# Editing a nanobody against a HicA family toxin

The surface our binder covers brings together helices, a strand and loops, mixing aromatic and aliphatic side chains with charges and exposed backbone. It belongs to a type II toxin-antitoxin system HicA family toxin from Bacillota.

Here is the target: MSQWEKLLQSIRNNPKSVRYDELDKVLRNTGFERKQSGKGSSHYRYVLGTDQIVVPRHGNHVKEVYVKQVIEILSQKGWI

And here is the starting nanobody: EVQLVESGGGLVQAGGSLRLSCVASGITDELGRMAWYRQPPGNERDWVATINKEKTNYADSVKGRFTVSRDNAKNTLYLQMNSLEPEDTATYYCWDFSHLIWGQGTLVTVSS

The predicted pose of the binder on its target:
Amino acid sequence: MSQWEKLLQSIRNNPKSVRYDELDKVLRNTGFERKQSGKGSSHYRYVLGTDQIVVPRHGNHVKEVYVKQVIEILSQKGWI
Amino acid sequence: EVQLVESGGGLVQAGGSLRLSCVASGITDELGRMAWYRQPPGNERDWVATINKEKTNYADSVKGRFTVSRDNAKNTLYLQMNSLEPEDTATYYCWDFSHLIWGQGTLVTVSS
């Protein structure tokens, strides 16, 4: 099992303990393009076609609600 | 080393059909989870379809018109595109989940 596959499994199993850099890697590896939000934003925006995910960056971790949004989108696309 | 090469793109009239191929080389096992993506000229990359074993998922914009299939003996992923519309004009890429590898893309242009 690759490190990439282990990362996905970890996020699915423990969405309460996910670092921003981990979620960023998953989004970029599944085809999302990271866009910088406007002036002084603490949020990163990820775009794939009509799908848009905003991930707030406060410290090293991402709140569970945003992790679950990512998990749902990946599930709908058949990645998980 | 795994490589993906797409082919089958070209110019087609609206309402027409094309079949794209994605040949994987350097695979020692059968193909795993794979996908088709597309990027319209000057626009964001978009997801088209995913195949995992027997299960397929499609973007709403292509459901009923596009079909993903594969031939594991040839390590080839296919995208059958029917009832093409000008909005389907894009460079189409295949993608391999396990190796995180993109192909170089094949251009499809649909004229009205």

Numbering runs sequentially along each chain, rather than following an antibody scheme. Every structure, and every rise, fall or tie in binding, is a computational estimate rather than a measurement. Each candidate is an edited binder, compared with the best design so far, which we call the parent.

## Tryptophan 95 to lysine

We begin in CDR3, where the binder's Trp95 rests against the target's Asn29, Thr30 and Trp79. Flagging lysine here: probably far looser than the parent. The model finds no reliable placement for this candidate. Trading a broad ring for a flexible, charged chain plausibly removes a hydrophobic support.

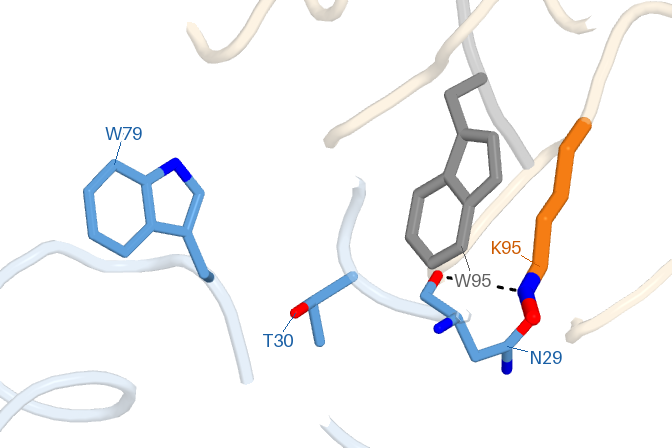
Tryptophan 95 to lysine, with the old side chain gray, the new one orange, and the target's Asn29, Thr30 and Trp79 blue. These views use one predicted model apiece and draw its polar contacts as dashes; the text counts only contacts that most of the models share.

## Threonine 50 to tryptophan, phenylalanine 97 to glycine

In CDR2, Thr50 hydrogen-bonds to the target's Lys77 backbone and touches Gly78 and Trp79. In CDR3, Phe97 lies against the target's Trp4, Glu5, Leu8 and Trp79, its backbone bonding to Trp4. This variant's affinity probably sinks below the parent's.

The pose shifts. Trp50 bonds to the target's Gly78 backbone and meets Trp79 and Ile80, while Gly97 makes only a backbone bond to Asn29. Added bulk, the missing ring, or both could be responsible.

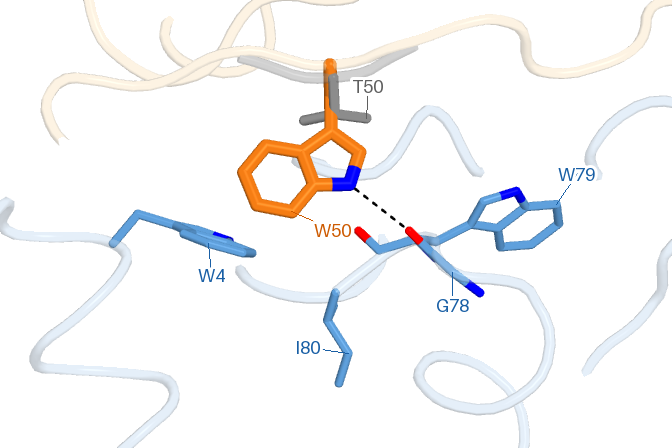
Threonine 50 to tryptophan near the target's Trp4, Gly78, Trp79 and Ile80, with the old binder laid onto the new pose.

## Methionine 34 to leucine

Met34, in CDR1, only grazes the target's Trp79. What leucine produces, by prediction, is tighter binding, and this becomes the parent. Leu34 has no lasting contact with the target, so the contacts don't explain the gain. This position usually faces a nanobody's core, where leucine may support the loop better.

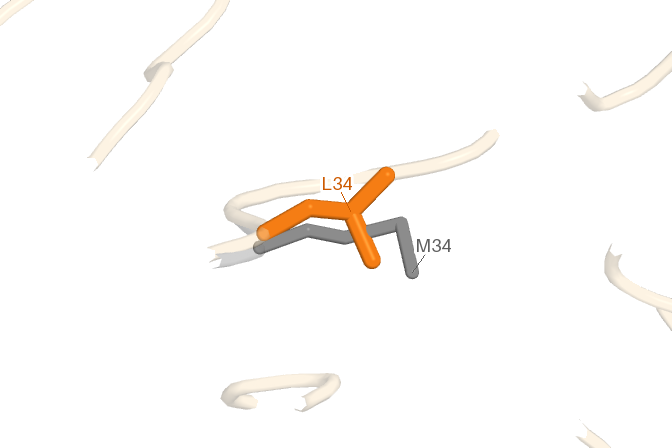
Methionine 34 to leucine, with no target residue close enough to draw.

## Asparagine 57 to histidine, phenylalanine 97 to isoleucine

Asn57, in CDR2, leans on the target's Lys77, while Phe97 spans Trp4, Glu5, Leu8 and Trp79. With histidine and isoleucine on the binder, predicted binding is down against the parent.

His57 adds contact with the target's Gly78, but Ile97 keeps only Trp79 and the backbone bond to Trp4. The binder's Arg45 also lets go of the target's Leu48 and Gly49. Lost coverage may matter, though we can't separate the edits.

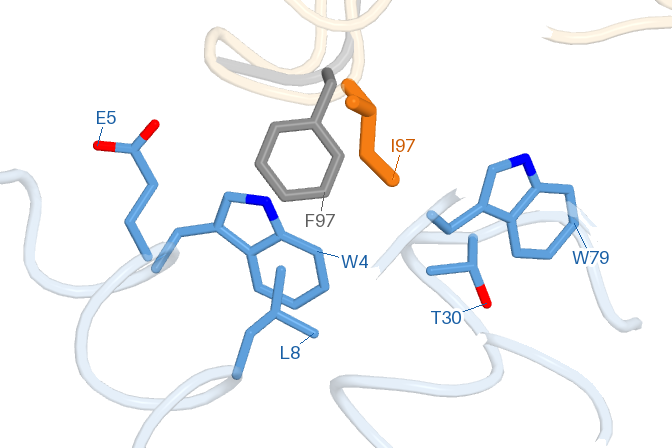
Phenylalanine 97 to isoleucine beside the target's Trp4, Glu5, Leu8, Thr30 and Trp79.

## Serine 98 to glutamate

Ser98, in CDR3, just brushes the target's Ser2, Trp4 and Glu5. In this binder, glutamate is predicted to reduce binding sharply. It places a negative charge near the target's Glu5, and the binder's Phe97 loses touch with that residue. Repulsion is the likely reason.

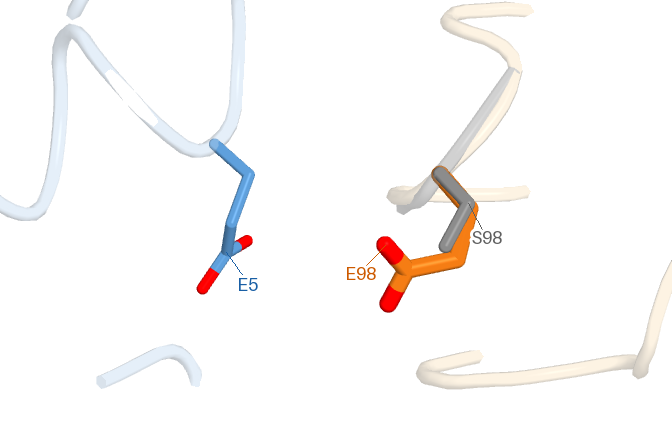
Serine 98 to glutamate beside the target's Glu5.

## Phenylalanine 97 to valine

Now Phe97 changes alone, from a ring covering the target's Trp4, Glu5, Leu8 and Trp79. Flagging valine: probably much looser than the parent. Val97 touches the target's Asn29 and Trp79, losing the other contacts and the backbone bond to Trp4. It seems a poor substitute for the ring's reach and flat shape.

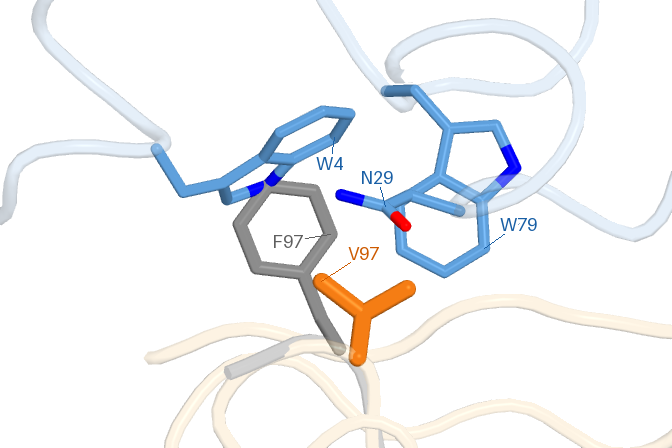
Phenylalanine 97 to valine near the target's Trp4, Asn29 and Trp79, with the old binder laid onto the new pose.

## Alanine 35 to valine, leucine 100 to valine

Ala35, in CDR1, meets the target's Trp79, and Leu100, in CDR3, meets Trp4 and Asn29. The double valine variant's affinity probably falls below the parent's. Both positions keep their partners, but the binder's Trp95 loses the target's Trp79. Perhaps Val35 crowds that region, or the shorter Val100 fits less snugly.

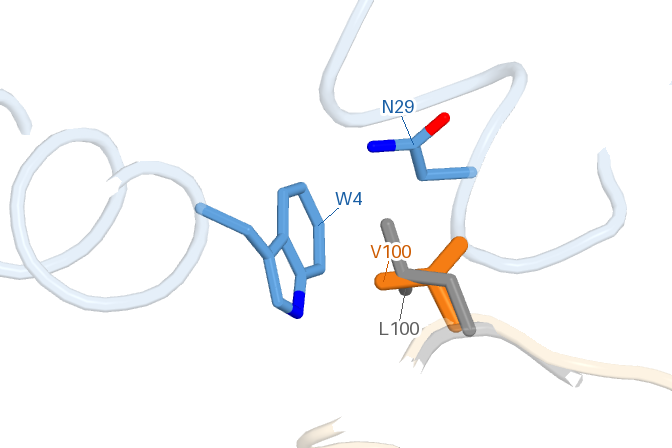
Leucine 100 to valine beside the target's Trp4 and Asn29.

## Leucine 100 to glutamate

Leu100 offers a hydrophobic surface to the target's Trp4 and Asn29. What glutamate produces in the model is far weaker binding. No dependable pose emerges, so we can only infer that a carboxylate is costly to shield from water beside the target's tryptophan.

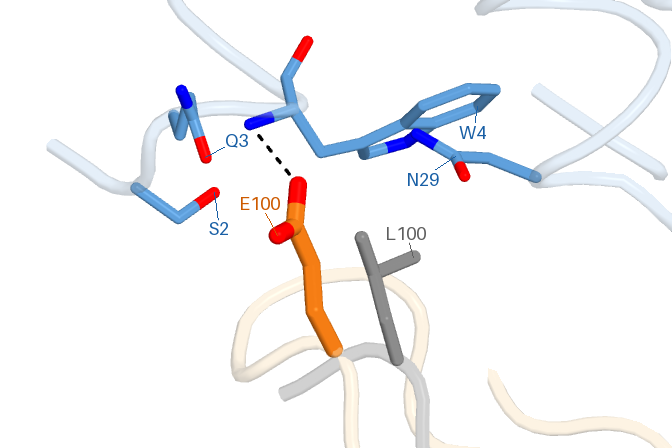
Leucine 100 to glutamate near the target's Ser2, Gln3, Trp4 and Asn29.

## Threonine 50 to serine, serine 98 to leucine

Thr50 bonds to the target's Lys77 backbone and touches Trp79, while Ser98 skims Ser2, Trp4 and Glu5. With serine and leucine on the binder, predicted binding is up against the parent, and we carry both forward.

Ser50 preserves threonine's contacts. Leu98 settles against the target's Glu5, taking over from the binder's Phe97. An uncharged chain can plausibly cover that glutamate without repulsion, but either edit could supply the gain.

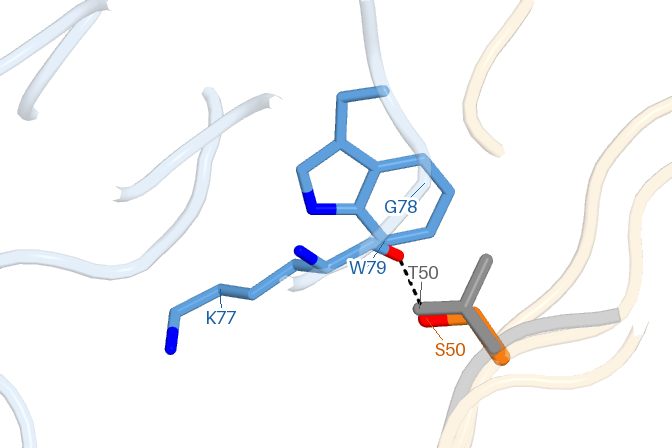
Threonine 50 to serine beside the target's Lys77, Gly78 and Trp79.

## Leucine 34 to isoleucine, serine 50 to alanine

Leu34 makes at most glancing contact with the target's Trp79. Ser50 touches that ring and bonds to the Lys77 backbone. In this binder, isoleucine and alanine are expected to reduce binding greatly.

Ala50 still meets the target's Trp79 but has no hydroxyl to offer Lys77. The binder's Asn52 and Asn57 gain bonds to the target's backbone, apparently without compensating. Ile34 has no steady target contact, yet could contribute by disturbing the core.

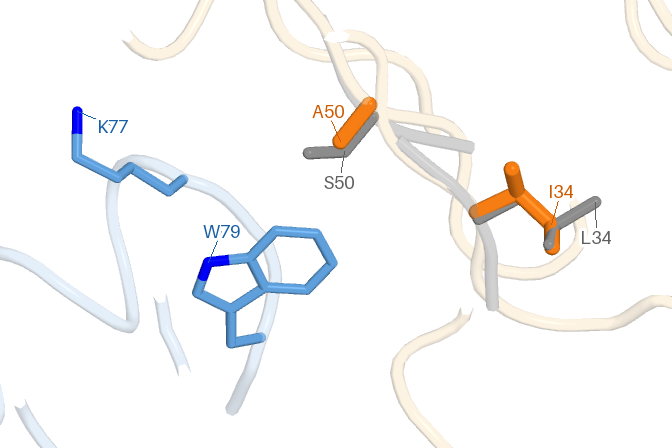
Serine 50 to alanine and leucine 34 to isoleucine, with the target's Lys77 and Trp79.

## Asparagine 52 to threonine, asparagine 57 to tyrosine

In CDR2, Asn52 grazes the target's Gly78 and Asn57 rests on Lys77. Flagging this pair: probably tighter than the parent, which it replaces.

Thr52 remains peripheral, while Tyr57 covers the target's Lys77 and Gly78. Elsewhere, the binder's Arg33 gains a bond to the Gly78 backbone, its Tyr37 bonds to Trp79, and its Trp47 meets Leu48. A ring suits lysine's long hydrocarbon stem, and the whole face may seat better, though neither edit is tested alone.

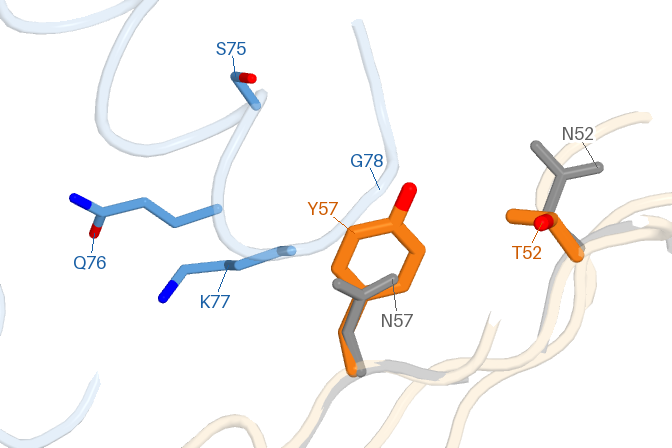
Asparagine 57 to tyrosine and asparagine 52 to threonine beside the target's Ser75, Gln76, Lys77 and Gly78.

## Tyrosine 57 to histidine, phenylalanine 97 to valine

Tyr57 covers the target's Lys77 and Gly78, and Phe97 now touches Trp4, Leu8 and Trp79. This variant's affinity probably sinks far below the parent's. His57 keeps both partners, but Val97 misses the target's Leu8, and the binder's Arg45 and Trp47 lose Leu48. This echoes valine's earlier showing, although histidine may contribute.

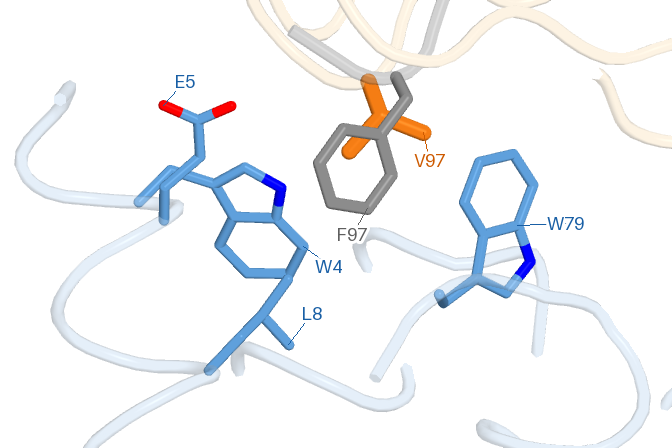
Phenylalanine 97 to valine beside the target's Trp4, Glu5, Leu8 and Trp79.

## Arginine 33 to aspartate, leucine 98 to aspartate

Arg33, in CDR1, bonds to the target's backbone at Gly78 and Trp79 and lies against Trp79. Leu98 rests on the target's Glu5. What the two aspartates produce is much weaker predicted binding, with no trustworthy pose. Aspartate cannot donate arginine's hydrogen bonds, and at position 98 it would presumably repel Glu5.

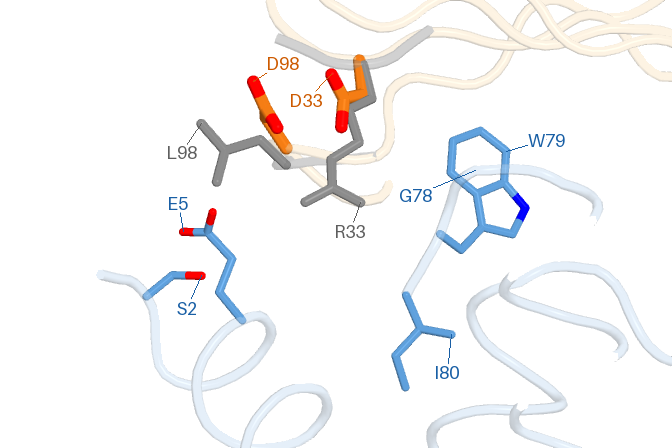
Arginine 33 and leucine 98 to aspartate, laid onto the earlier pose, near the target's Ser2, Glu5, Gly78, Trp79 and Ile80.

## Leucine 98 to aspartate, leucine 100 to glutamate

These leucines cover the target's Glu5, Trp4 and Asn29 between them. With both acids on the binder, computed binding is far down against the parent. Glu100 touches the target's Trp4 and hydrogen-bonds to Asn29, but Asp98 sits near the like charge of Glu5. The new bond seems too little to repay repulsion and lost hydrophobic cover.

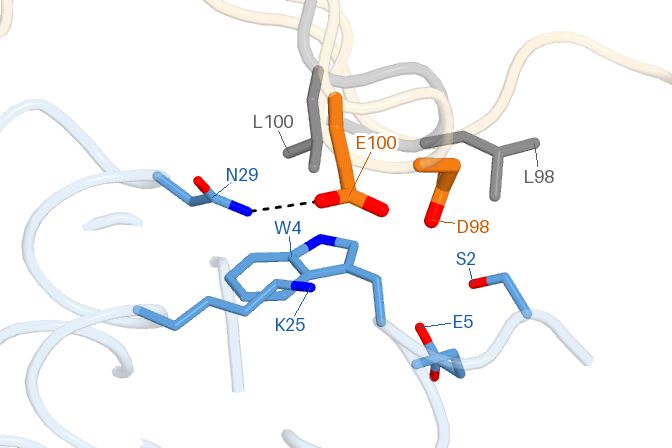
Leucine 100 to glutamate and leucine 98 to aspartate near the target's Ser2, Trp4, Glu5, Lys25 and Asn29.

## Tyrosine 57 to histidine, phenylalanine 97 to leucine

Again, Tyr57 starts against the target's Lys77 and Gly78, and Phe97 against Trp4, Leu8 and Trp79. In this binder, histidine and leucine are predicted to reduce binding steeply.

Both keep those partners, and His57 even bonds to the target's Gln76 backbone, though the binder's Arg33 loses its bond to Gly78. The contacts explain little of so large a drop. Ring size and shape may matter at either site.

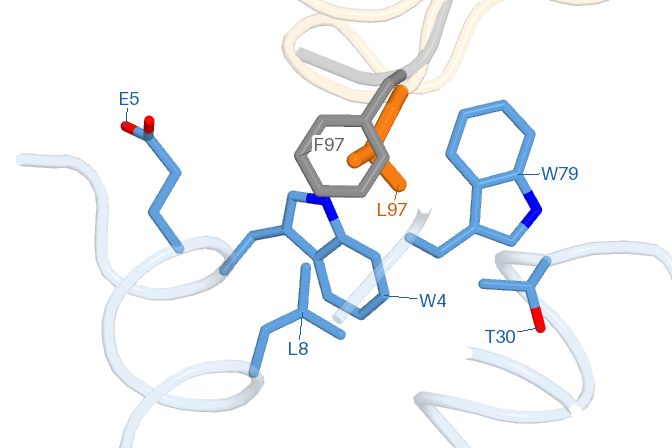
Phenylalanine 97 to leucine beside the target's Trp4, Glu5, Leu8, Thr30 and Trp79.

## Phenylalanine 97 to glutamate

Phe97 bridges the target's Trp4, Leu8 and Trp79. Flagging glutamate: probably looser than the parent. Glu97 touches and hydrogen-bonds to the target's Trp4 but loses Leu8 and Trp79, suggesting again that the ring fits this patch better. Why the penalty is milder than valine's is unclear.

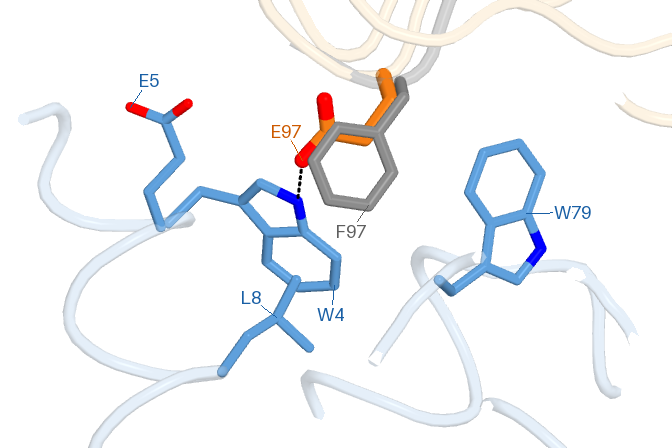
Phenylalanine 97 to glutamate beside the target's Trp4, Glu5, Leu8 and Trp79.

## What this target wants

The best design overall carries Leu34, Ser50, Thr52, Tyr57 and Leu98. It is predicted to bind far better than the start, with a confidently modelled interface.

Its sequence is: EVQLVESGGGLVQAGGSLRLSCVASGITDELGRLAWYRQPPGNERDWVASITKEKTYYADSVKGRFTVSRDNAKNTLYLQMNSLEPEDTATYYCWDFLHLIWGQGTLVTVSS

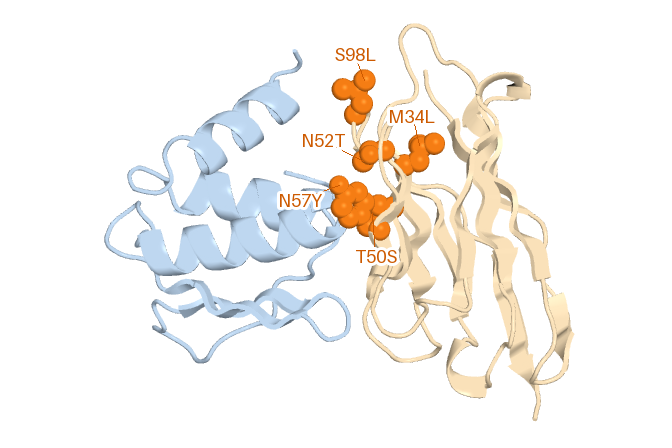
The final complex, with the target pale blue, the binder pale orange, and side chains that differ from the start as orange spheres.

The predictions favor a binder that surrounds the target's Trp79. The binder's Trp95 and Phe97 supply aromatic surface, with Phe97 also reaching the target's Trp4 and Leu8. Its Arg33 and Tyr37 add hydrogen bonds, and a small Ala35 sits alongside. Framework positions 44 to 47, never edited, cover the target's Val47 to Gly49 and form a salt bridge to its Lys35.

On the binder, the predictions also favor leucine at 34, 98 and 100. Judging from paired edits, they prefer a small hydroxyl at 50, bonding to the target's Lys77 backbone, and tyrosine at 57 alongside threonine at 52.

They argue against acids at binder positions 97, 98 and 100, near the target's Trp4 and Glu5, and against giving up the rings at 95 and 97, even when a replacement offers a new hydrogen bond.